# A nanobody against RutC: side chains at a loop and helix surface

The target was aminoacrylate peracid reductase RutC: MAVQLLTPEGMFAPVPYHHVSIATGARQVHVAGQIARDAEGNPVAPDDLTGQLAHALRNTARGLAGAGASFADVVRLRFFVTNWTPDKYPAFIAGIELVADELGIPRPLPPLSAIGVDYLFEPDVLVEVEAYAVLD

The starting binder was a nanobody (VHH): EVQLVESGGGLVQPGGSLRLSCTASGMIGFIFAMGWYRQAPGNQRELAATILVLNVKNYADSVKGRFTISRDKNTVYLQMNSLKPEDTAVYYCHLYFLSPRSGLQQYWGQGTQVTVSS

Folding the sequences together gives this model.
């Protein structure tokens, strides 16, 4: 058990993620920011935040697996969303729901941030996902 | 306008079961959490159970293993088994929702009485 997820007393609760992770292990896994692109670099799910996030999370899972990790080893997630506003929350959550069971994403989720940005990589990109994991 | 319709309360003997339900309707954009808080006479309102997005569930220690929360669209259910006299309280449905125009808002039901008595 390399990763411990916890919500210390006094932090805002309930929330669908843990506030803190503690990891013990010799190997740090860093997955580059993932966007909705297939293996050939073609756009996936244009104008569809839900579909783009689901695909970005699948790409993240492929990156983790390549290092011998899974979402169970993740200590932190970051989400970057273009033009982030409250009205995008339903589509954002739906993207995670589409793949959470498929990809073994813990619930509550690891510590995370969702950050609004003006622009990502290319004009069609609505969301980017970073993941950090620790292995023994 | 938001409305919460609660049902399922009543009088039950110790060891019995009740199932509460609460349906939210009206101008609701996105439901972040639905749940149940309870208040016994002379006490402060306290959490019983909540269910959040991504099916994340949270229970008070005093009800773990006996209460089960679930949600179907805009309706939240609380299955209460192995009821004890200490569970006697008014149970309030709680809605925590995100409106695209107004941000995060909360709404409370009128409450339903649960009485566990021999």
């Amino acid at each position: 058990m390399a990763v411990q997820l916890l919500t210390p007393e006094g932090m805002f609760a309930p929330v669908p993620y843990h506030h803190v992770s503690i990891a013990t292990g010799a190997r740090q896994v860093h997955v580059a920011g993932q966007i909705a692109r297939d293996a050939e670099g073609n756009p996936v799910a244009p104008d569809d935040l839900t579909g783009q996030l689901a695909h970005a999370l699948r790409n993240t899972a492929r990156g983790l697996a390549g290092a011998g990790a899974s979402f169970a080893d993740v200590v932190r997630l970051r989400f970057f969303v273009t033009n982030w506003t409250p009205d995008k929350y339903p589509a954002f959550i739906a993207g995670i729901e589409l793949v959470a069971d498929e990809l073994g994403i813990p619930r509550p989720l690891p510590p995370l941030s969702a950050i609004g940005v003006d622009y990502l990589f290319e004009p069609d990109v609505l969301v980017e996902v970073e993941a950090y994991a620790v292995l023994d | 306008e938001v409305q919460l319709v609660e049902s399922g309360g009543g009088l039950v003997q110790p060891g019995g079961s009740l199932r509460l339900s609460c349906t939210a309707s009206g101008m609701i954009g996105f439901i972040f959490a639905m749940g149940w808080y309870r208040q016994a006479p002379g006490n402060q309102r306290e959490l019983a159970a909540t269910i959040l997005v991504l099916n994340v569930k949270n229970y008070a220690d005093s009800v773990k293993g006996r209460f089960t929360i679930s949600r179907d669209k805009n309706t939240v259910y609380l299955q209460m088994n192995s009821l004890k006299p200490e569970d006697t309280a008014v149970y309030y449905c709680h809605l925590y929702f995100l409106s695209p125009r107004s941000g995060l808002q909360q709404y409370w039901g009128q409450g339903t009485q649960v009485t566990v008595s021999s």

Residues are numbered sequentially along each chain, not by an antibody scheme. Every structure and effect on binding described here was computed rather than measured.

The site combined RutC's F12–P16 loop, a helical stretch from P86 to E97, and the R107–L109 loop. Initially, the nanobody's F32, L52, V53 and V56 lay against the first loop, while its F30, V53, L54 and L98 met the helical stretch. Its L54 and V56 also reached the second loop. All mutations were in the nanobody, and each variant was built on and compared with the current lead, the best design up to that point.

## The helical face and the adjoining loop

F30M+N58L+L98I scored above the starting design and became the current lead. Residue 30 shifted from target P90 and I93 to Y89 and P90, and residue 98 from target P86 to Y89. Residue 58 remained peripheral, while binder T50 and Y96 gained contact with target P14. No single mutation could be credited.

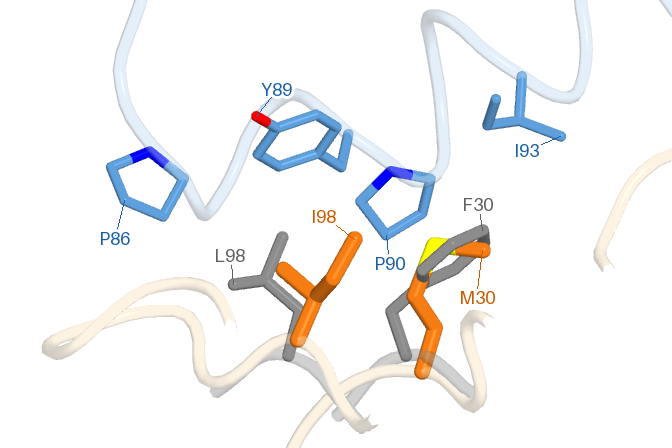
F30M and L98I beside target P86, Y89, P90 and I93, with old side chains gray, new ones orange and target residues blue. In every panel, a dashed line is a polar contact in that particular model; the text follows the consensus of the predictions, so the two can differ.

F32D+V56I+I98E made no appreciable difference to the prediction and was not kept. Residue 32 traded target P16 for packing and a hydrogen bond with Y89, while E98 lost steady contact. I56 met target P16, R107 and P108 as valine had. Gains and losses may have cancelled.

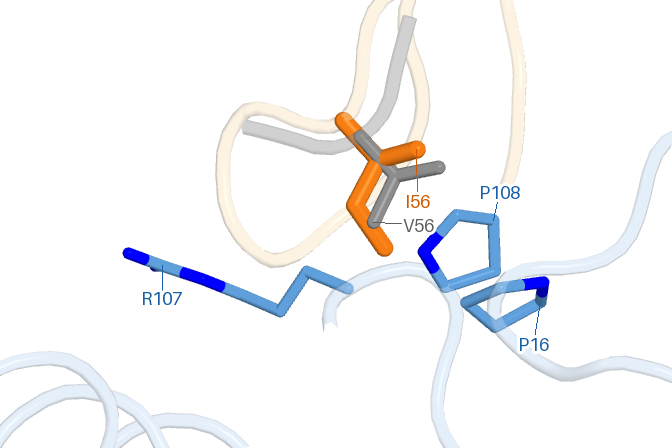
V56I with target P16, R107 and P108.

L52V brought a predicted gain and was carried into the current lead. Both side chains rested on target P14, V15 and P16, so the contacts alone did not explain the difference. The shorter, less flexible valine may have fitted this proline-rich loop with less strain.

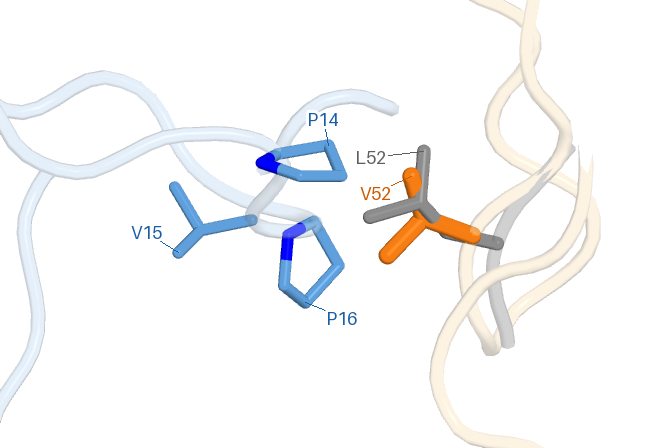
L52V beside target P14, V15 and P16.

F32G+V52S+P100N was strongly disfavored by the calculation, which found no reliable binding arrangement. In the current lead, F32 and V52 covered the target's P14–P16 segment, and P100 met target D87. Stripping away nonpolar surface was a plausible cause, though the mutations' effects could not be separated.

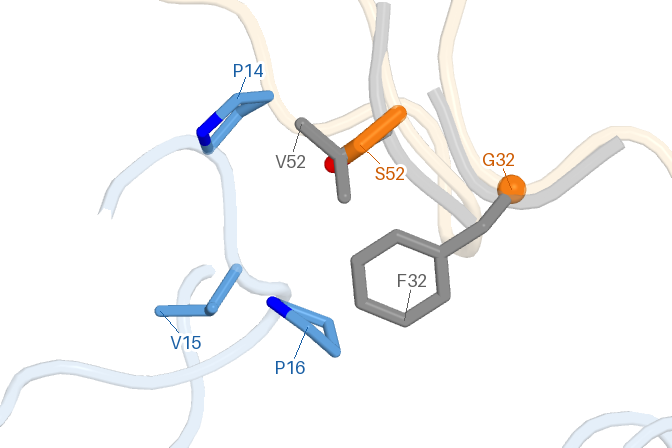
V52S and F32G with target P14, V15 and P16.

V52Y alone scored far below the current lead. Valine had sat against target P14, V15 and P16, whereas the tyrosine variant could not be placed with confidence. An aromatic ring was probably too bulky to fit comfortably there.

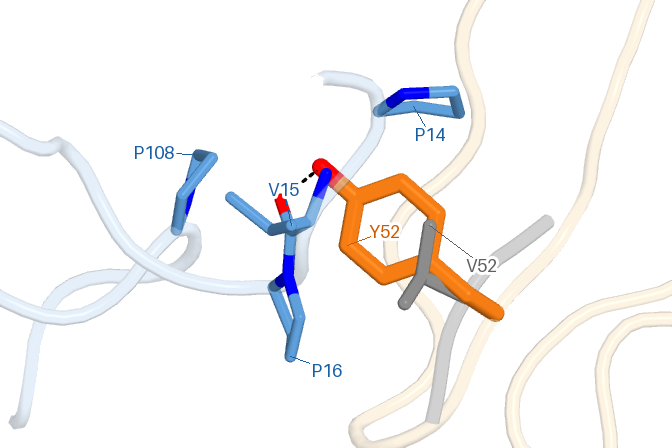
V52Y with target P14, V15, P16 and P108.

## Around target Y89 and I93

M30F+I98V+L104F scored about level with the current lead, which stayed in place. F30 kept methionine's contacts with target Y89, P90 and I93, and V98 kept isoleucine's with target P86 and Y89. Residue 104 went from grazing target F12 to lying against Y89. Binder F32 and A33 gained contacts while T50 and P100 lost theirs, suggesting a redistribution without net benefit.

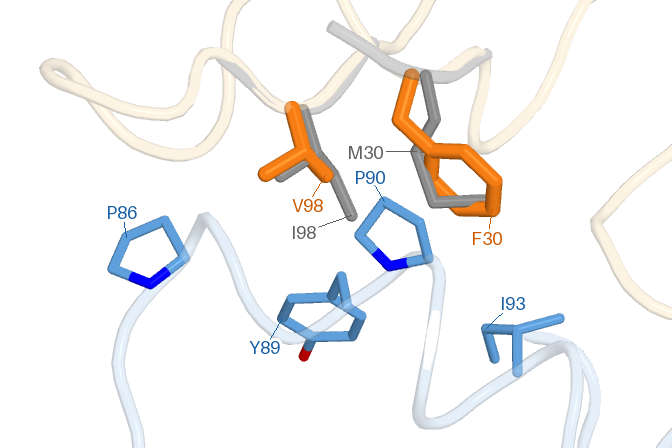
M30F and I98V near target P86, Y89, P90 and I93.

M30L+V53F+L54V gave a large predicted loss, with no dependable model of the complex. All three original residues had touched target I93. The replacements were also hydrophobic, which suggested that this patch required particular shapes as well as nonpolar chemistry.

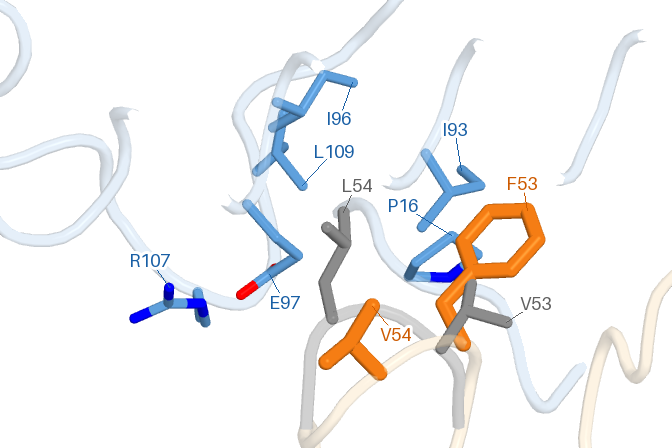
L54V and V53F with target P16, I93, I96, E97, R107 and L109.

M30V was expected to hurt binding. Methionine had spanned target Y89, P90 and I93, but valine reached only P90. Binder F32 picked up target Y89, apparently without making up for the shorter side chain.

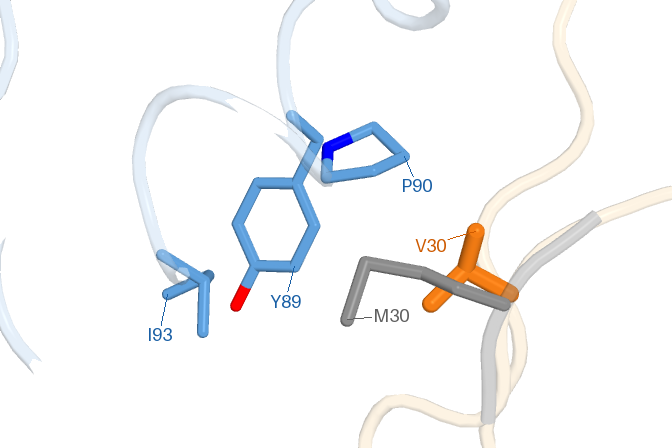
M30V beside target Y89, P90 and I93.

The calculation heavily disfavored L54D+V56I+G103P and left its binding geometry unresolved. L54 had nestled against target I93, I96 and E97, while G103 only brushed target P86. Because V56I had appeared in a neutral variant, suspicion fell more on the new charge at 54 or the backbone restriction at 103.

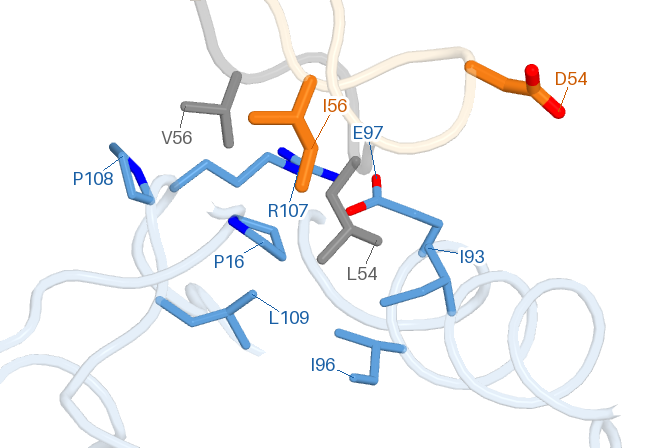
V56I and L54D with target P16, I93, I96, E97 and R107–L109.

F32L+V53I+I98W scored far below the current lead. Tryptophan added target D87 and P90 to isoleucine's contacts with P86 and Y89, and I53 retained target P16 and I93. However, residue 32 lost its hold on target V15 and P16, binder M30 left target Y89, and binder P100 left target D87. The large ring may have gained its contacts at its neighbors' expense.

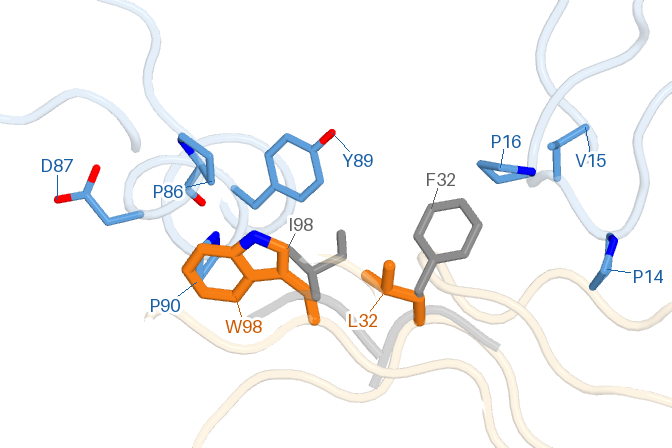
I98W and F32L with target P14–P16, P86, D87, Y89 and P90.

L54D by itself produced a large predicted loss, and no credible complex emerged. Leucine had combined packing against target I93, I96 and E97 with a backbone hydrogen bond to target R107. Aspartate would offer less nonpolar surface and bring a negative charge near E97. This mutation was sufficient to account for the earlier result with L54D+V56I+G103P.

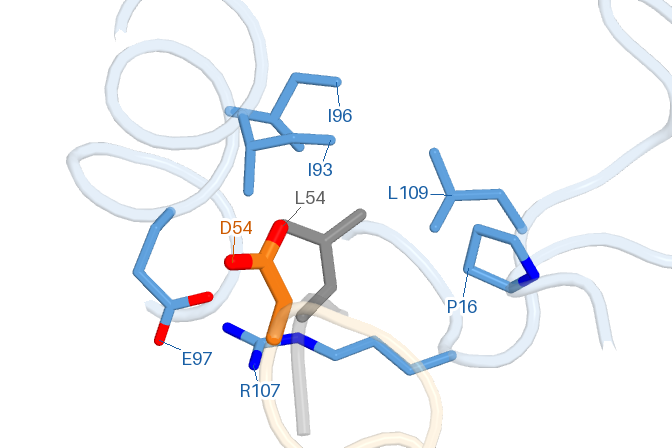
L54D, laid onto the earlier design's pose, with target P16, I93, I96, E97, R107 and L109.

## Across the site, from target P14 to the helical stretch

With F32Y+V52W+I98W, the prediction fell far below the current lead. W52 still touched target P14–P16, but residue 32 moved from that loop to target Y89. W98 formed a hydrogen bond to the backbone of target P86, and binder L54 gained a backbone hydrogen bond with target E97. Meanwhile, binder M30 lost target I93 and binder Y96 lost target P14. The added bulk may have disturbed more than the new bonds could repay.

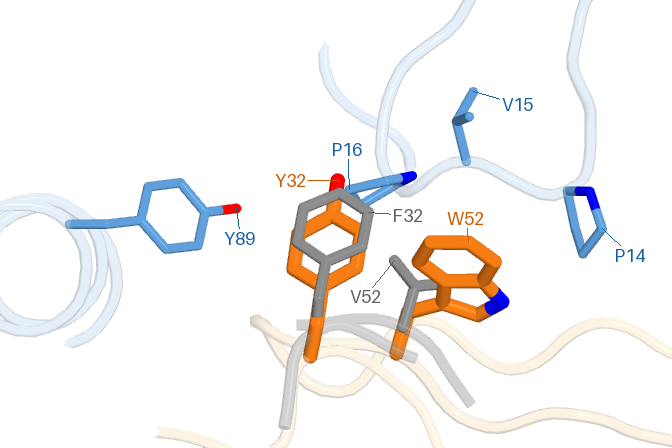
V52W and F32Y near target P14, V15, P16 and Y89.

L58K+Y96L+I98L was disfavored. Residue 58 gave up target P14 and only skimmed V15, residue 96 kept target P14 but lost F12, and residue 98 kept target Y89 but lost P86. Binder P100 also left target D87. Thinner packing on both sides of the site was a likely explanation.

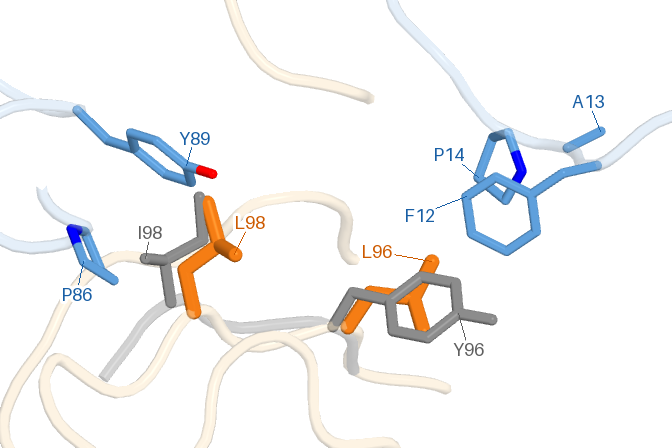
Y96L and I98L with target F12, A13, P14, P86 and Y89.

T50Q+P100V+G103D was expected to hurt considerably. Glutamine preserved threonine's contact with target P14, but neither V100 nor D103 engaged steadily, where their predecessors had met target D87 and, faintly, P86. Among other shifts, binder F32, Y96 and I98 lost target P16, F12 and P86, respectively. Replacing proline and glycine may have reshaped CDR3, although a cost from T50Q could not be excluded.

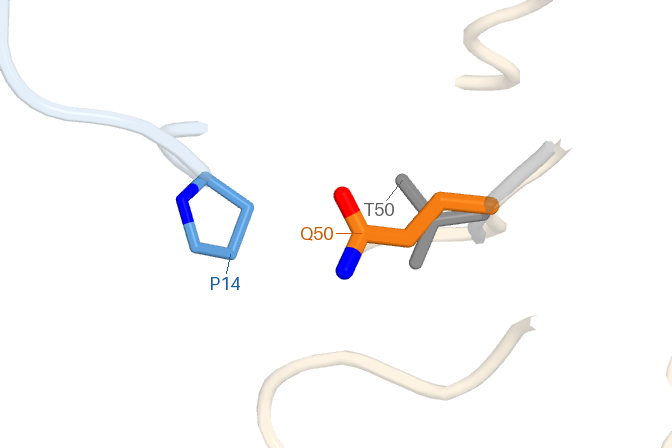
T50Q beside target P14.

For L54T, the predicted loss was large, and the nanobody had no well-defined placement. Threonine is uncharged, so charge alone could not explain the results at this position. Like aspartate and valine, it probably lacked the nonpolar reach that leucine extended toward target I93, I96 and E97.

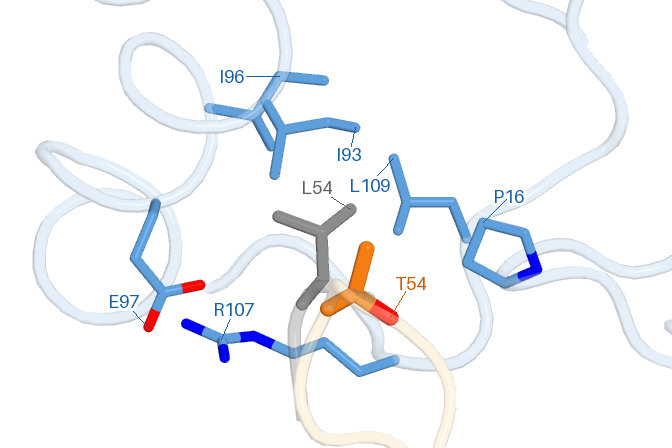
L54T, laid onto the earlier design's pose, with target P16, I93, I96, E97, R107 and L109.

H94Y+I98Y+P100R scored below the current lead. Y94 rested on target P14, which histidine had scarcely reached, and Y98 kept target P86 and Y89 while adding packing and a hydrogen bond to the backbone of D87. R100, however, retained little of proline's contact with target D87, and binder Y96 lost target P14. The new contacts appeared to displace existing ones.

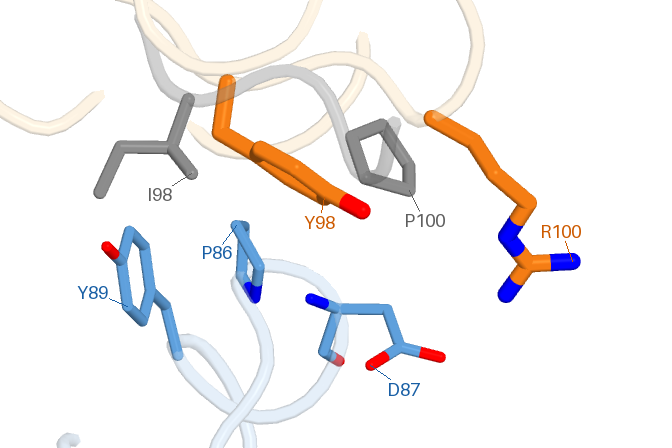
I98Y and P100R with target P86, D87 and Y89.

## The interface as a whole

The best design carried F30M+L52V+N58L+L98I. It scored far above the starting nanobody, and its interface was predicted with moderate confidence.

Its sequence was: EVQLVESGGGLVQPGGSLRLSCTASGMIGMIFAMGWYRQAPGNQRELAATIVVLNVKLYADSVKGRFTISRDKNTVYLQMNSLKPEDTAVYYCHLYFISPRSGLQQYWGQGTQVTVSS

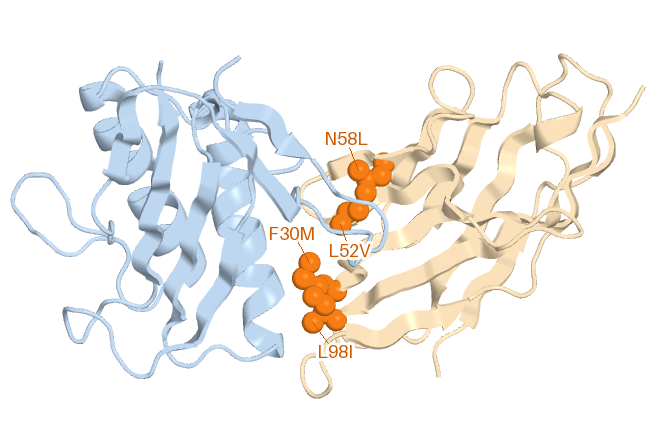
The final complex, with RutC pale blue, the nanobody pale orange and side chains that differ from the start as orange spheres.

The predictions favored a closely fitted, mostly nonpolar surface centered on CDR2. The clearest preferences were leucine at 54, against target I93, I96 and E97, and compact valine at 52, against target P14–P16. Position 30 favored enough reach to span target Y89, P90 and I93, as methionine did and phenylalanine could.

Evidence for the other positions came only from combined mutations. Binder V53 and V56 linked target P16 to the helix and the second loop, while binder F32, T50, L58 and Y96 lined the first loop. A medium-sized aliphatic residue at 98 and proline at 100 covered target P86, D87 and Y89.

The calculation disfavored short polar or charged residues at 54, aromatics at 52 and valine at 30, as well as every combination with an aromatic at 98. Variants that gained hydrogen bonds while giving up existing packing brought no predicted benefit.